# A nanobody against an archaeal oxidoreductase

A lysine just past the end of a β-strand marks this site on a Gfo/Idh/MocA family oxidoreductase from a Candidatus Bathyarchaeota archaeon. The binder was a 124-residue nanobody. All structures and binding changes here were computed, not measured in the lab.

Target: MNTYRGVIIGCGPRAHDHAVAYRNCKQAEFVTVADIDEGRARNFSEKYGVRYYLNAEEMVEQEKPDIVTIATKEEPRCQLTIMAARYGVMAIVAEKPMASNISEARRMVKV

Starting nanobody: QVQLQESGGGLVQAGGSLKLSCTASGLTTSNASLGWFRQIARKKREFVASIGVSDGGTNYLDSVKGRFIISRDDAKNTLYLQMNSLKPEDTAVYYCAAIVETDTGDYYIYLFYWGQGTQVTVSS

Predicted complex (target, then binder):
Amino acid sequence: MNTYRGVIIGCGPRAHDHAVAYRNCKQAEFVTVADIDEGRARNFSEKYGVRYYLNAEEMVEQEKPDIVTIATKEEPRCQLTIMAARYGVMAIVAEKPMASNISEARRMVKV
Amino acid sequence: QVQLQESGGGLVQAGGSLKLSCTASGLTTSNASLGWFRQIARKKREFVASIGVSDGGTNYLDSVKGRFIISRDDAKNTLYLQMNSLKPEDTAVYYCAAIVETDTGDYYIYLFYWGQGTQVTVSS
Repeated sequence: MNTYRGVIIGCGPRAHDHAVAYRNCKQAEFVTVADIDEGRARNFSEKYGVRYYLNAEEMVEQEKPDIVTIATKEEPRCQLTIMAARYGVMAIVAEKPMASNISEARRMVKV
Repeated sequence: QVQLQESGGGLVQAGGSLKLSCTASGLTTSNASLGWFRQIARKKREFVASIGVSDGGTNYLDSVKGRFIISRDDAKNTLYLQMNSLKPEDTAVYYCAAIVETDTGDYYIYLFYWGQGTQVTVSS
């Protein structure tokens, strides 16, 4: 069975929805998580039984995922999306920006 | 199934020109943002140029601005990169990309369709 390998960036409350979605998906799994806050990353790692990173770019470089899920606050999403594209990922799942960030999200698509 | 096929790479002397093409199948390019990335061995991919869907605007890496021209022909499902005044530092594998955005209500999904790459080598 071929399974797409995903990673989750951001281990806050919204990340749990993404973890559950992966666990309900036959075609994909998440293999690691990252958060700059070690407490959040460790708690998430223990809950779901995956390794954690404290640096998102390091995780993407080492794990070479197919899917990058970005569950962080609005401002880092654009930067993280651009970073993930540089590693040639197949899909990026990003939380919708608030209205003040709509132009940033459209610029991400243009990259 | 979606497939992107690059062509037009090769060996060229510094100061020369090349034109890269990328033809899509299984995808209607008029619905996608299109771009070129390049990769030097052991480095991450570098953004080179993009051409947008909604406003048709172009963006370029600063170091190629004025030398490279991106264009699209949606009737042929083809993306182009005209590369002029080439320098040895432009040596890389060039990848075309099509980026399709899907709005699911709660979040965006960005699907990246990548070509296999074409080598451009600029000799001094």

Numbering is sequential along each chain, not by an antibody scheme. The lysine, target K96, began in a salt bridge with binder D103. CDR3 ran alongside the target's strand, with binder residues 106, 108, 110 and 112 making backbone hydrogen bonds to target K96, A94, I92 and M90, respectively. Framework residues K44, R45 and W114 met the target around R86 to V89. Every substitution below is in the binder.

## 1. S54T and D106T

Carrying S54T and D106T, the nanobody was predicted to bind as before. Position 54, in CDR2, had no steady contact either way. T106 kept the backbone bond to target K96, although binder G105 lost its own, so the aspartate appeared dispensable. The starting design remained the running best.

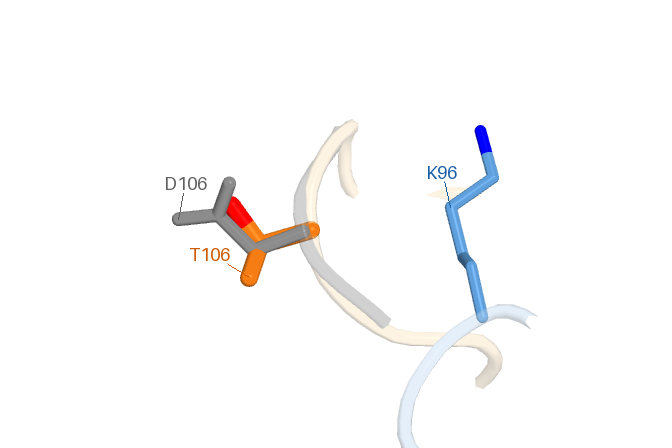
D106T beside target K96, with the old side chain gray, the new one orange and target residues blue. The close-ups each come from a single predicted structure, whose polar contacts are dashed; the text goes by what most predictions agree on, which may be fewer bonds.

## 2. Y108T and Y110P

By the model's reckoning, the Y108T/Y110P mutant was a far weaker binder than the running best. The tyrosines had lain against target K96 and I92, but the mutant could not be placed reliably. Proline lacks an amide hydrogen and may have disturbed the strand pairing, though the two substitutions cannot be separated.

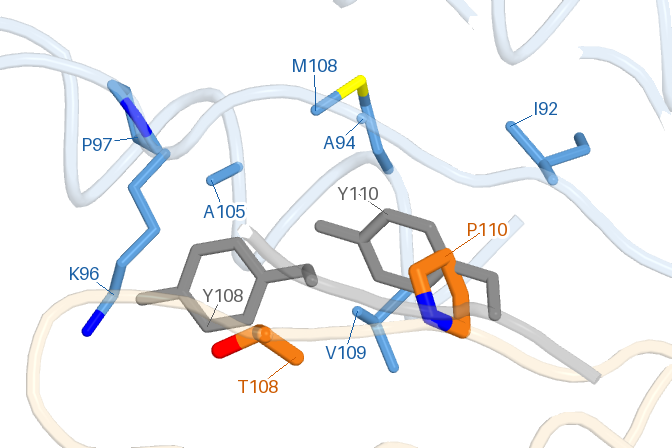
Y110P and Y108T laid onto the earlier pose, near target I92, A94 and K96.

## 3. D106R and Y110L

With D106R and Y110L in place, predicted binding rose. Both positions kept their backbone bonds, though leucine gave up the tyrosine's packing on target I92. Binder E101 gained a salt bridge to the target's R106, and framework R45 and W114 added hydrogen bonds to target R86 and G88. The smaller side chain may have let the binder settle better, but either substitution could be responsible. This became the running best.

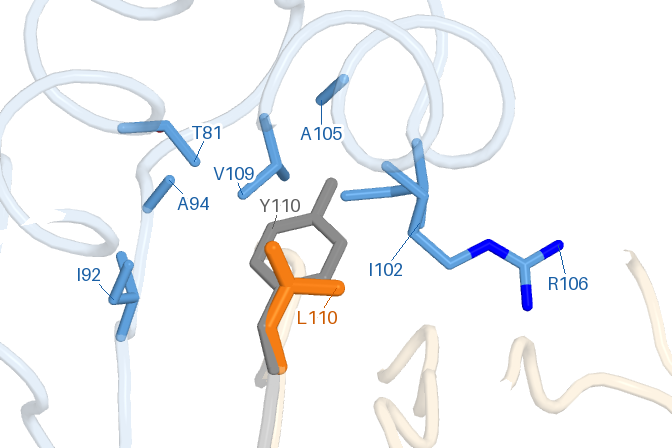
Y110L among target T81, I92, A94 and V109.

## 4. R106G and F112L

Given R106G and F112L, the nanobody was expected to bind less readily. The backbone bonds survived, and L112 covered target A85, M90 and I92 as phenylalanine had, adding A91. Binder Y107 lost touch with target V93. Glycine may have loosened the loop, or leucine filled the hydrophobic patch less well.

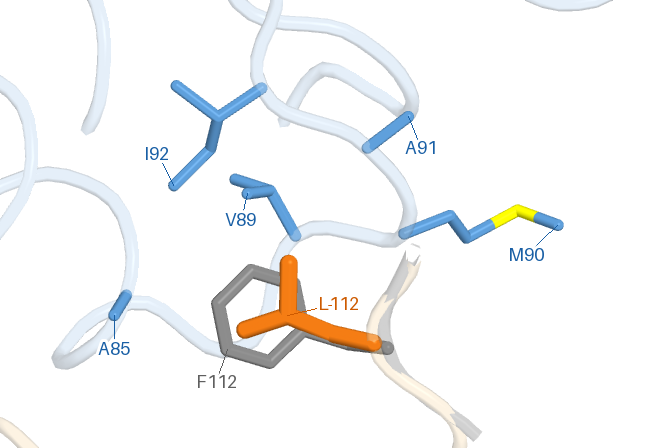
F112L against target A85, M90, A91 and I92.

## 5. E101Q, R106S and L110Y

The E101Q/R106S/L110Y mutant was modelled as a weaker binder than the running best. Neutral Q101 lost the salt bridge to target R106, while S106 kept its backbone bond. The restored tyrosine packed on target T81 and I92, but binder Y108 and I109 came off target M98 and V93, suggesting that bulk at 110 cost contacts nearby.

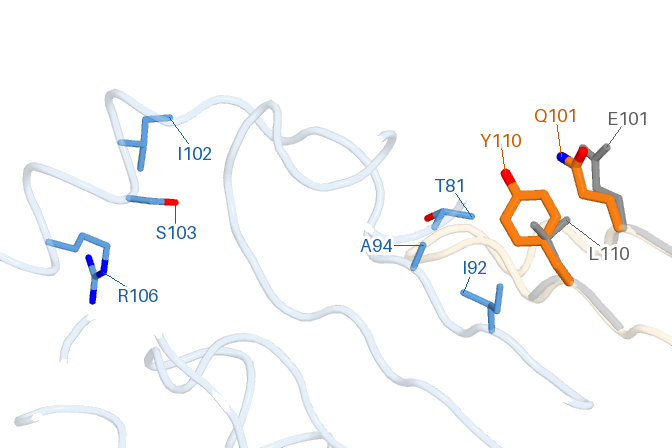
L110Y and E101Q near target T81, I92 and R106.

## 6. D103S and L110P

With D103S and L110P, predicted binding fell sharply. Serine replaced the salt bridge to target K96 with a hydrogen bond. P110 packed on target I92 and retained a backbone bond, presumably through its carbonyl. Both mutants with proline here had now fared very poorly, consistent with strain in the paired strand.

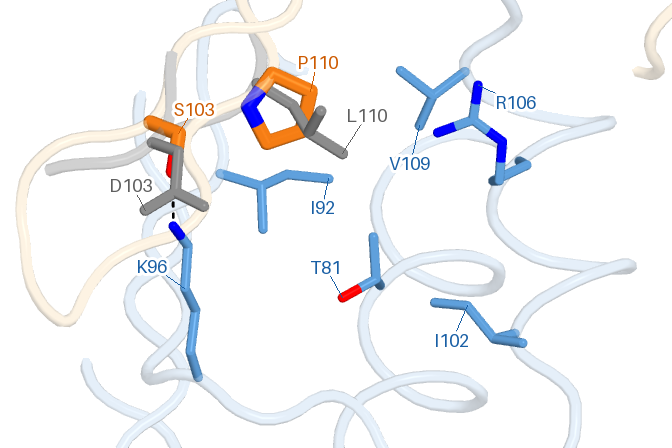
L110P and D103S with target I92 and K96.

## 7. I99L and F112G

Bearing I99L and F112G, the nanobody was predicted to bind far less readily, and no dependable pose emerged. I99 had only grazed target V109, whereas F112 had covered target A85, M90 and I92. Stripping away that ring and making the backbone more flexible seems the likelier cause.

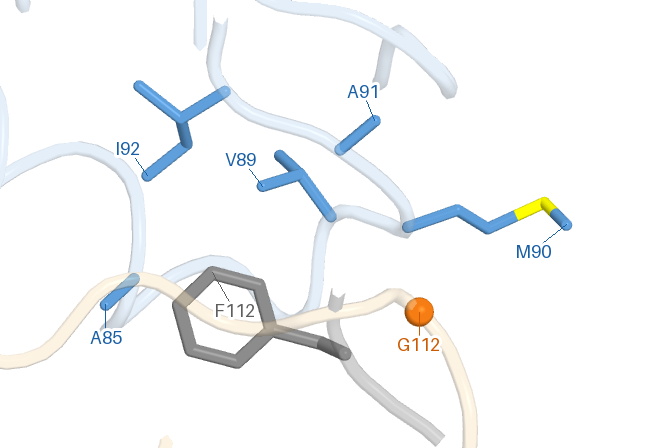
F112G laid onto the earlier pose, beside target A85, M90 and I92.

## 8. V100L and I109Y

By the model's reckoning, the V100L/I109Y mutant was weaker than the running best. Position 100 made no steady contact, and Y109 rested on target V93 just as isoleucine had. The contacts do not explain the drop, though both substitutions removed β-branched residues, which favor extended backbones.

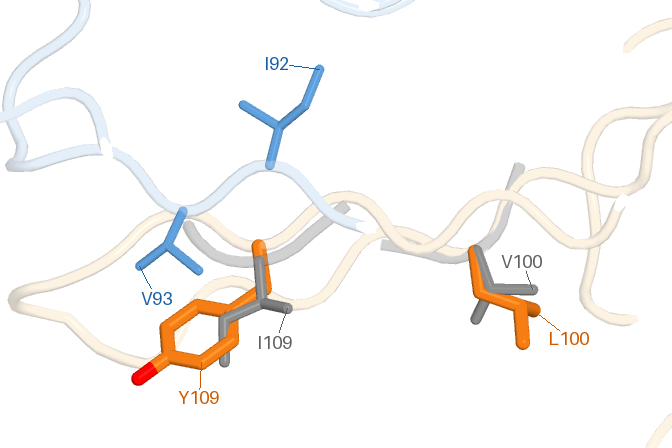
I109Y and V100L, with target I92 and V93.

## 9. I99L and L111Y

With I99L and L111Y in place, computed binding fell. Position 99 exchanged a glancing contact with target V109 for one with V111, and Y111 packed on target A91 as leucine had. Binder G105 regained its bond to target K96, but R45 and W114 lost their added hydrogen bonds, hinting at poorer framework seating.

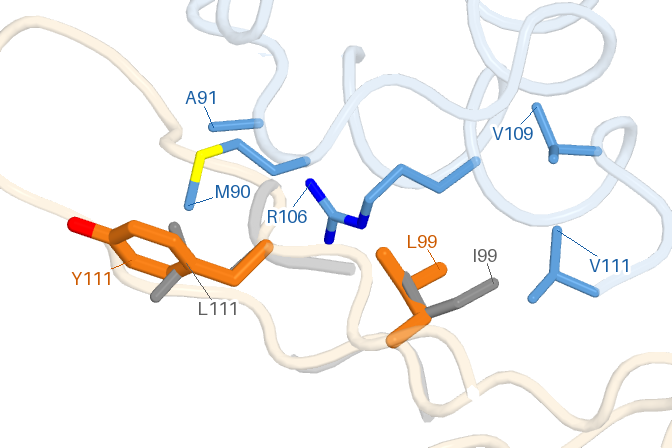
L111Y and I99L near target A91, V109 and V111.

## 10. E101K and L111Y

Carrying E101K and L111Y, the nanobody was expected to bind as before. The charge reversal removed the salt bridge to target R106, which therefore seemed inessential. Y111 only brushed target M90 and A91. Its tolerance here points to I99L in the previous mutant, unless K101 compensated. The D106R/Y110L design remained the running best.

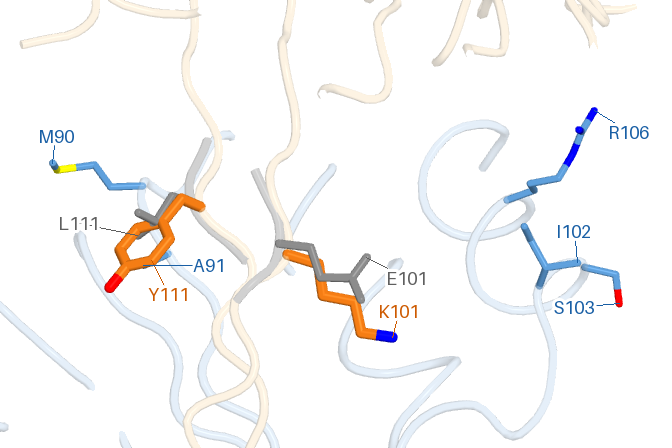
E101K and L111Y near target M90, A91 and R106.

## 11. G52K, D103S and Y108V

The G52K/D103S/Y108V mutant was modelled as a stronger binder than the running best, and replaced it. K52, in CDR2, had no steady contact, and S103 gave up the salt bridge to target K96. V108 kept the backbone bond to target A94 and packed on K96 as well as M98. Binder G105 bonded to target K96 again, and binder R106 reached target R14. Valine's strand preference may have helped, though it was not tested alone. The result also cast further suspicion on the proline in mutant 6, which shared D103S.

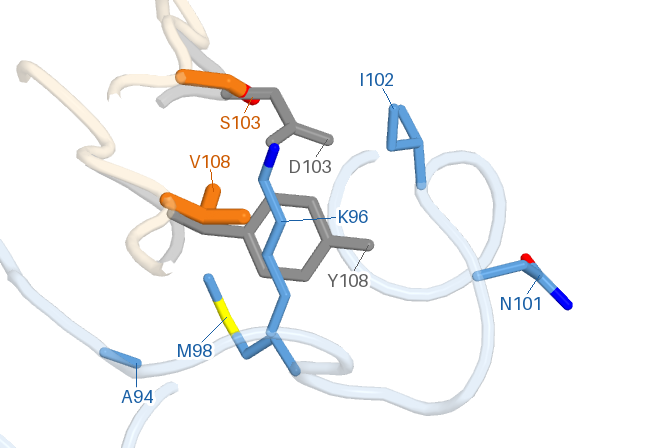
Y108V and D103S beside target A94, K96 and M98.

## 12. N31Y and L110I

With N31Y and L110I, predicted binding stayed level. Position 31, in CDR1, made no steady contact, and I110 preserved the backbone bond to target I92. The pose shifted, with binder L111 gaining target A91 while binder R106 and I109 left target R14 and V93. Another aliphatic residue thus seemed acceptable at 110.

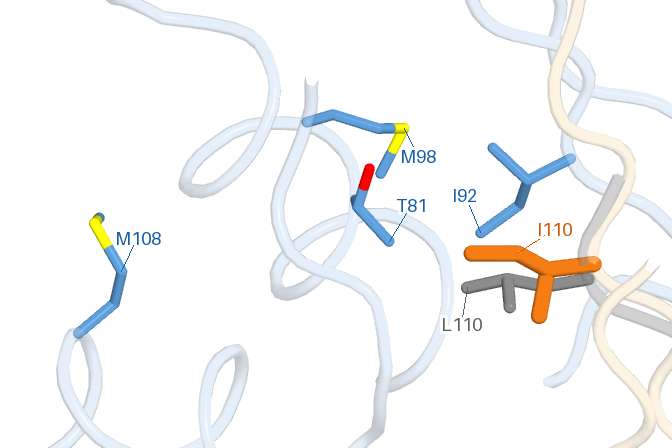
L110I among target T81, I92, M98 and M108.

## 13. N31H and V108W

Given N31H and V108W, the nanobody was predicted to bind as readily as the running best. H31 found no steady partner. W108 kept the backbone bond and traded packing on target K96 for a wider patch comprising T81, M98, I102 and A105. There was apparently room for a large ring, but no net reward.

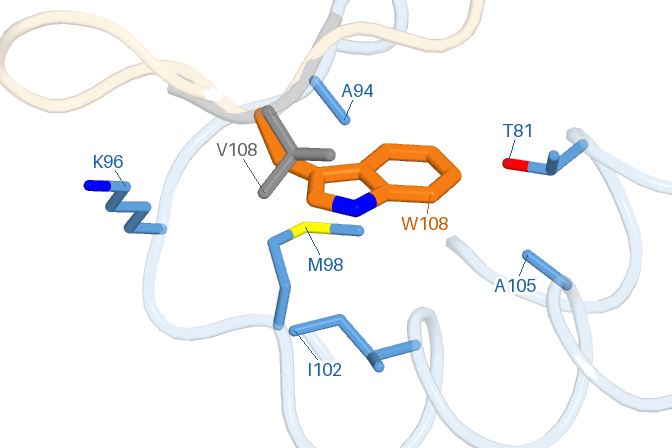
V108W against target T81, M98, I102 and A105.

## 14. E101W and L110Y

By the model's reckoning, the E101W/L110Y mutant was the weaker binder. W101 exchanged the salt bridge to target R106 for packing on target I102, and binder K52 came unfavorably close to that arginine. Y110 packed on target I92 while binder V108 lost target M98, echoing mutant 5.

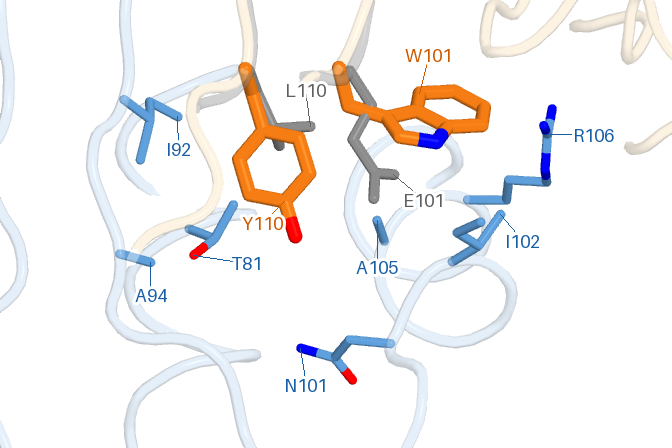
L110Y and E101W near target I92, I102 and R106.

## 15. I99F and L110F

With I99F and L110F in place, predicted binding fell. F99 lost the packing that isoleucine had by now made on target V109. F110 touched target T81, I92 and M98, yet once again a ring there added contacts in a mutant that fared worse. Either substitution could have been the cause.

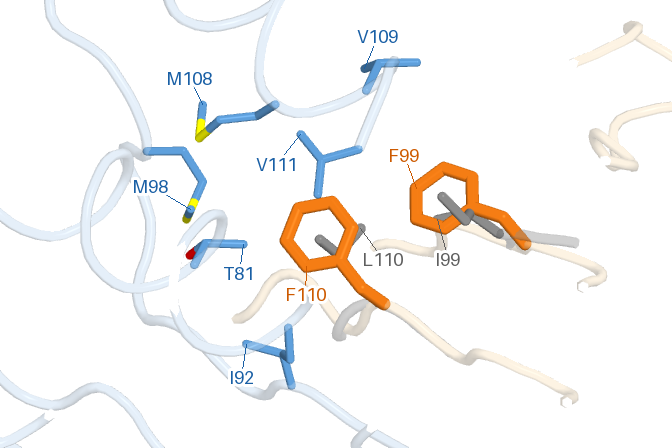
L110F and I99F near target T81, I92, M98 and V109.

## 16. S33A and T102I

Bearing S33A and T102I, the nanobody was expected to bind more readily, and it became the running best. A33, in CDR1, just grazed target M108, and binder I102 had no steady contact. Binder S103 gained a hydrogen bond to target K96. The direct contacts explain little, so the effect may have come through loop conformation.

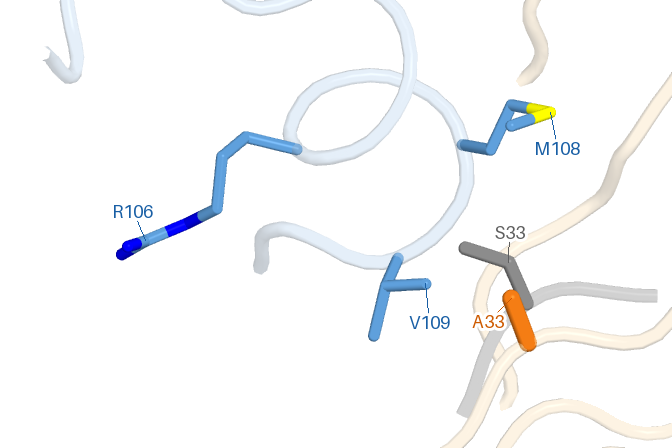
S33A near target R106, M108 and V109.

## 17. G105R and L110H

The G105R/L110H mutant was modelled as weaker than the running best. R105 lost glycine's backbone bond to target K96, although binder T104 made one instead. H110 stayed paired with target I92, but both it and binder I99 lost their packing on target V109. A polar ring probably suited this hydrophobic surface poorly.

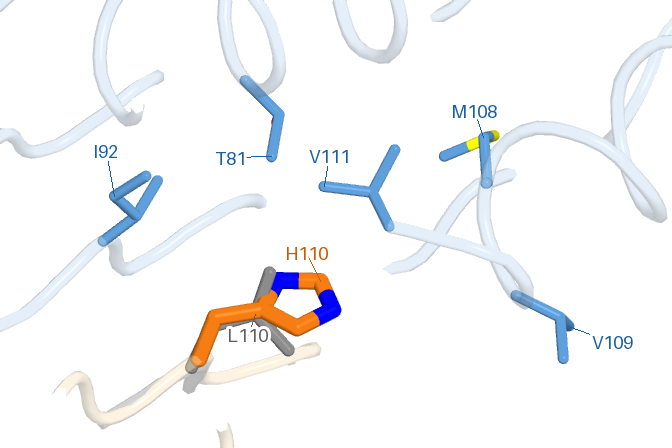
L110H among target T81, I92 and V109.

## 18. S50Y and S54D

With S50Y and S54D, computed binding fell. The CDR2 serines had lightly touched target M108 and V111, respectively, and neither replacement held a steady contact. Binder L110 also came off target V109, so added bulk or charge may have displaced this end of the target.

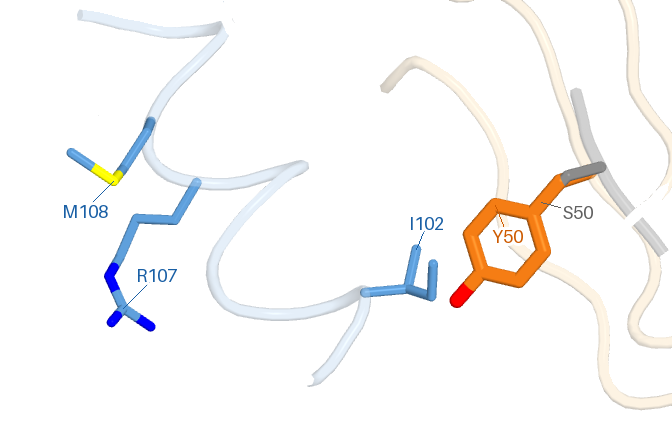
S50Y near target I102, R107 and M108.

## The final design

The best design overall was mutant 16, predicted to bind far better than the start, with a confidently modelled interface. It carried S33A, G52K, T102I, D103S, D106R, Y108V and Y110L.

Final nanobody: QVQLQESGGGLVQAGGSLKLSCTASGLTTSNAALGWFRQIARKKREFVASIKVSDGGTNYLDSVKGRFIISRDDAKNTLYLQMNSLKPEDTAVYYCAAIVEISTGRYVILLFYWGQGTQVTVSS

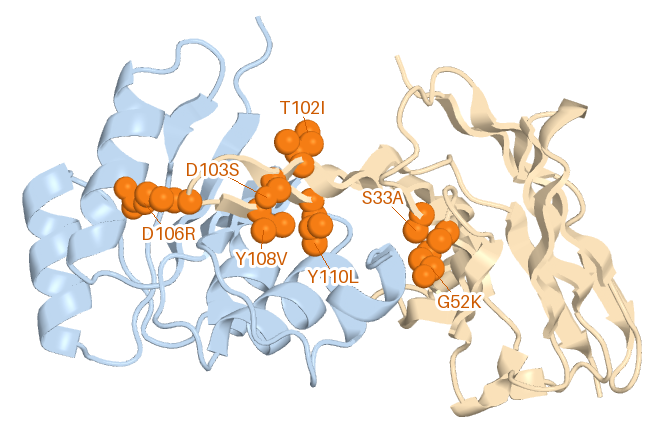
The final complex, with the target pale blue, the binder pale orange and side chains that differ from the start as orange spheres.

## What this target wants

The predictions favor a CDR3 that pairs with the target from M90 to K96 through binder positions 106, 108, 110 and 112. They favor phenylalanine at 112, over target A85, M90 and I92, and leucine or isoleucine at 110. Position 108 accepted valine or tryptophan. Arginine at 106 ended in salt bridges with target D17 and E95, despite nearby R14, while binder S103 and G105 held target K96 without an opposing charge.

Around this core, the favored design kept I99 on target V109, Y107 on target H18 and E95, and I109 on target V93. Framework F37 and F47 covered target M108, K44 paired with target E57, and R45 and W114 held the target from R86 to V89. These framework positions were never varied.

The predictions argue most strongly against proline at 110 and glycine at 112, and more moderately against aromatic rings at 110 or replacing I99. Since substitutions always came in groups, each of these preferences is an inference.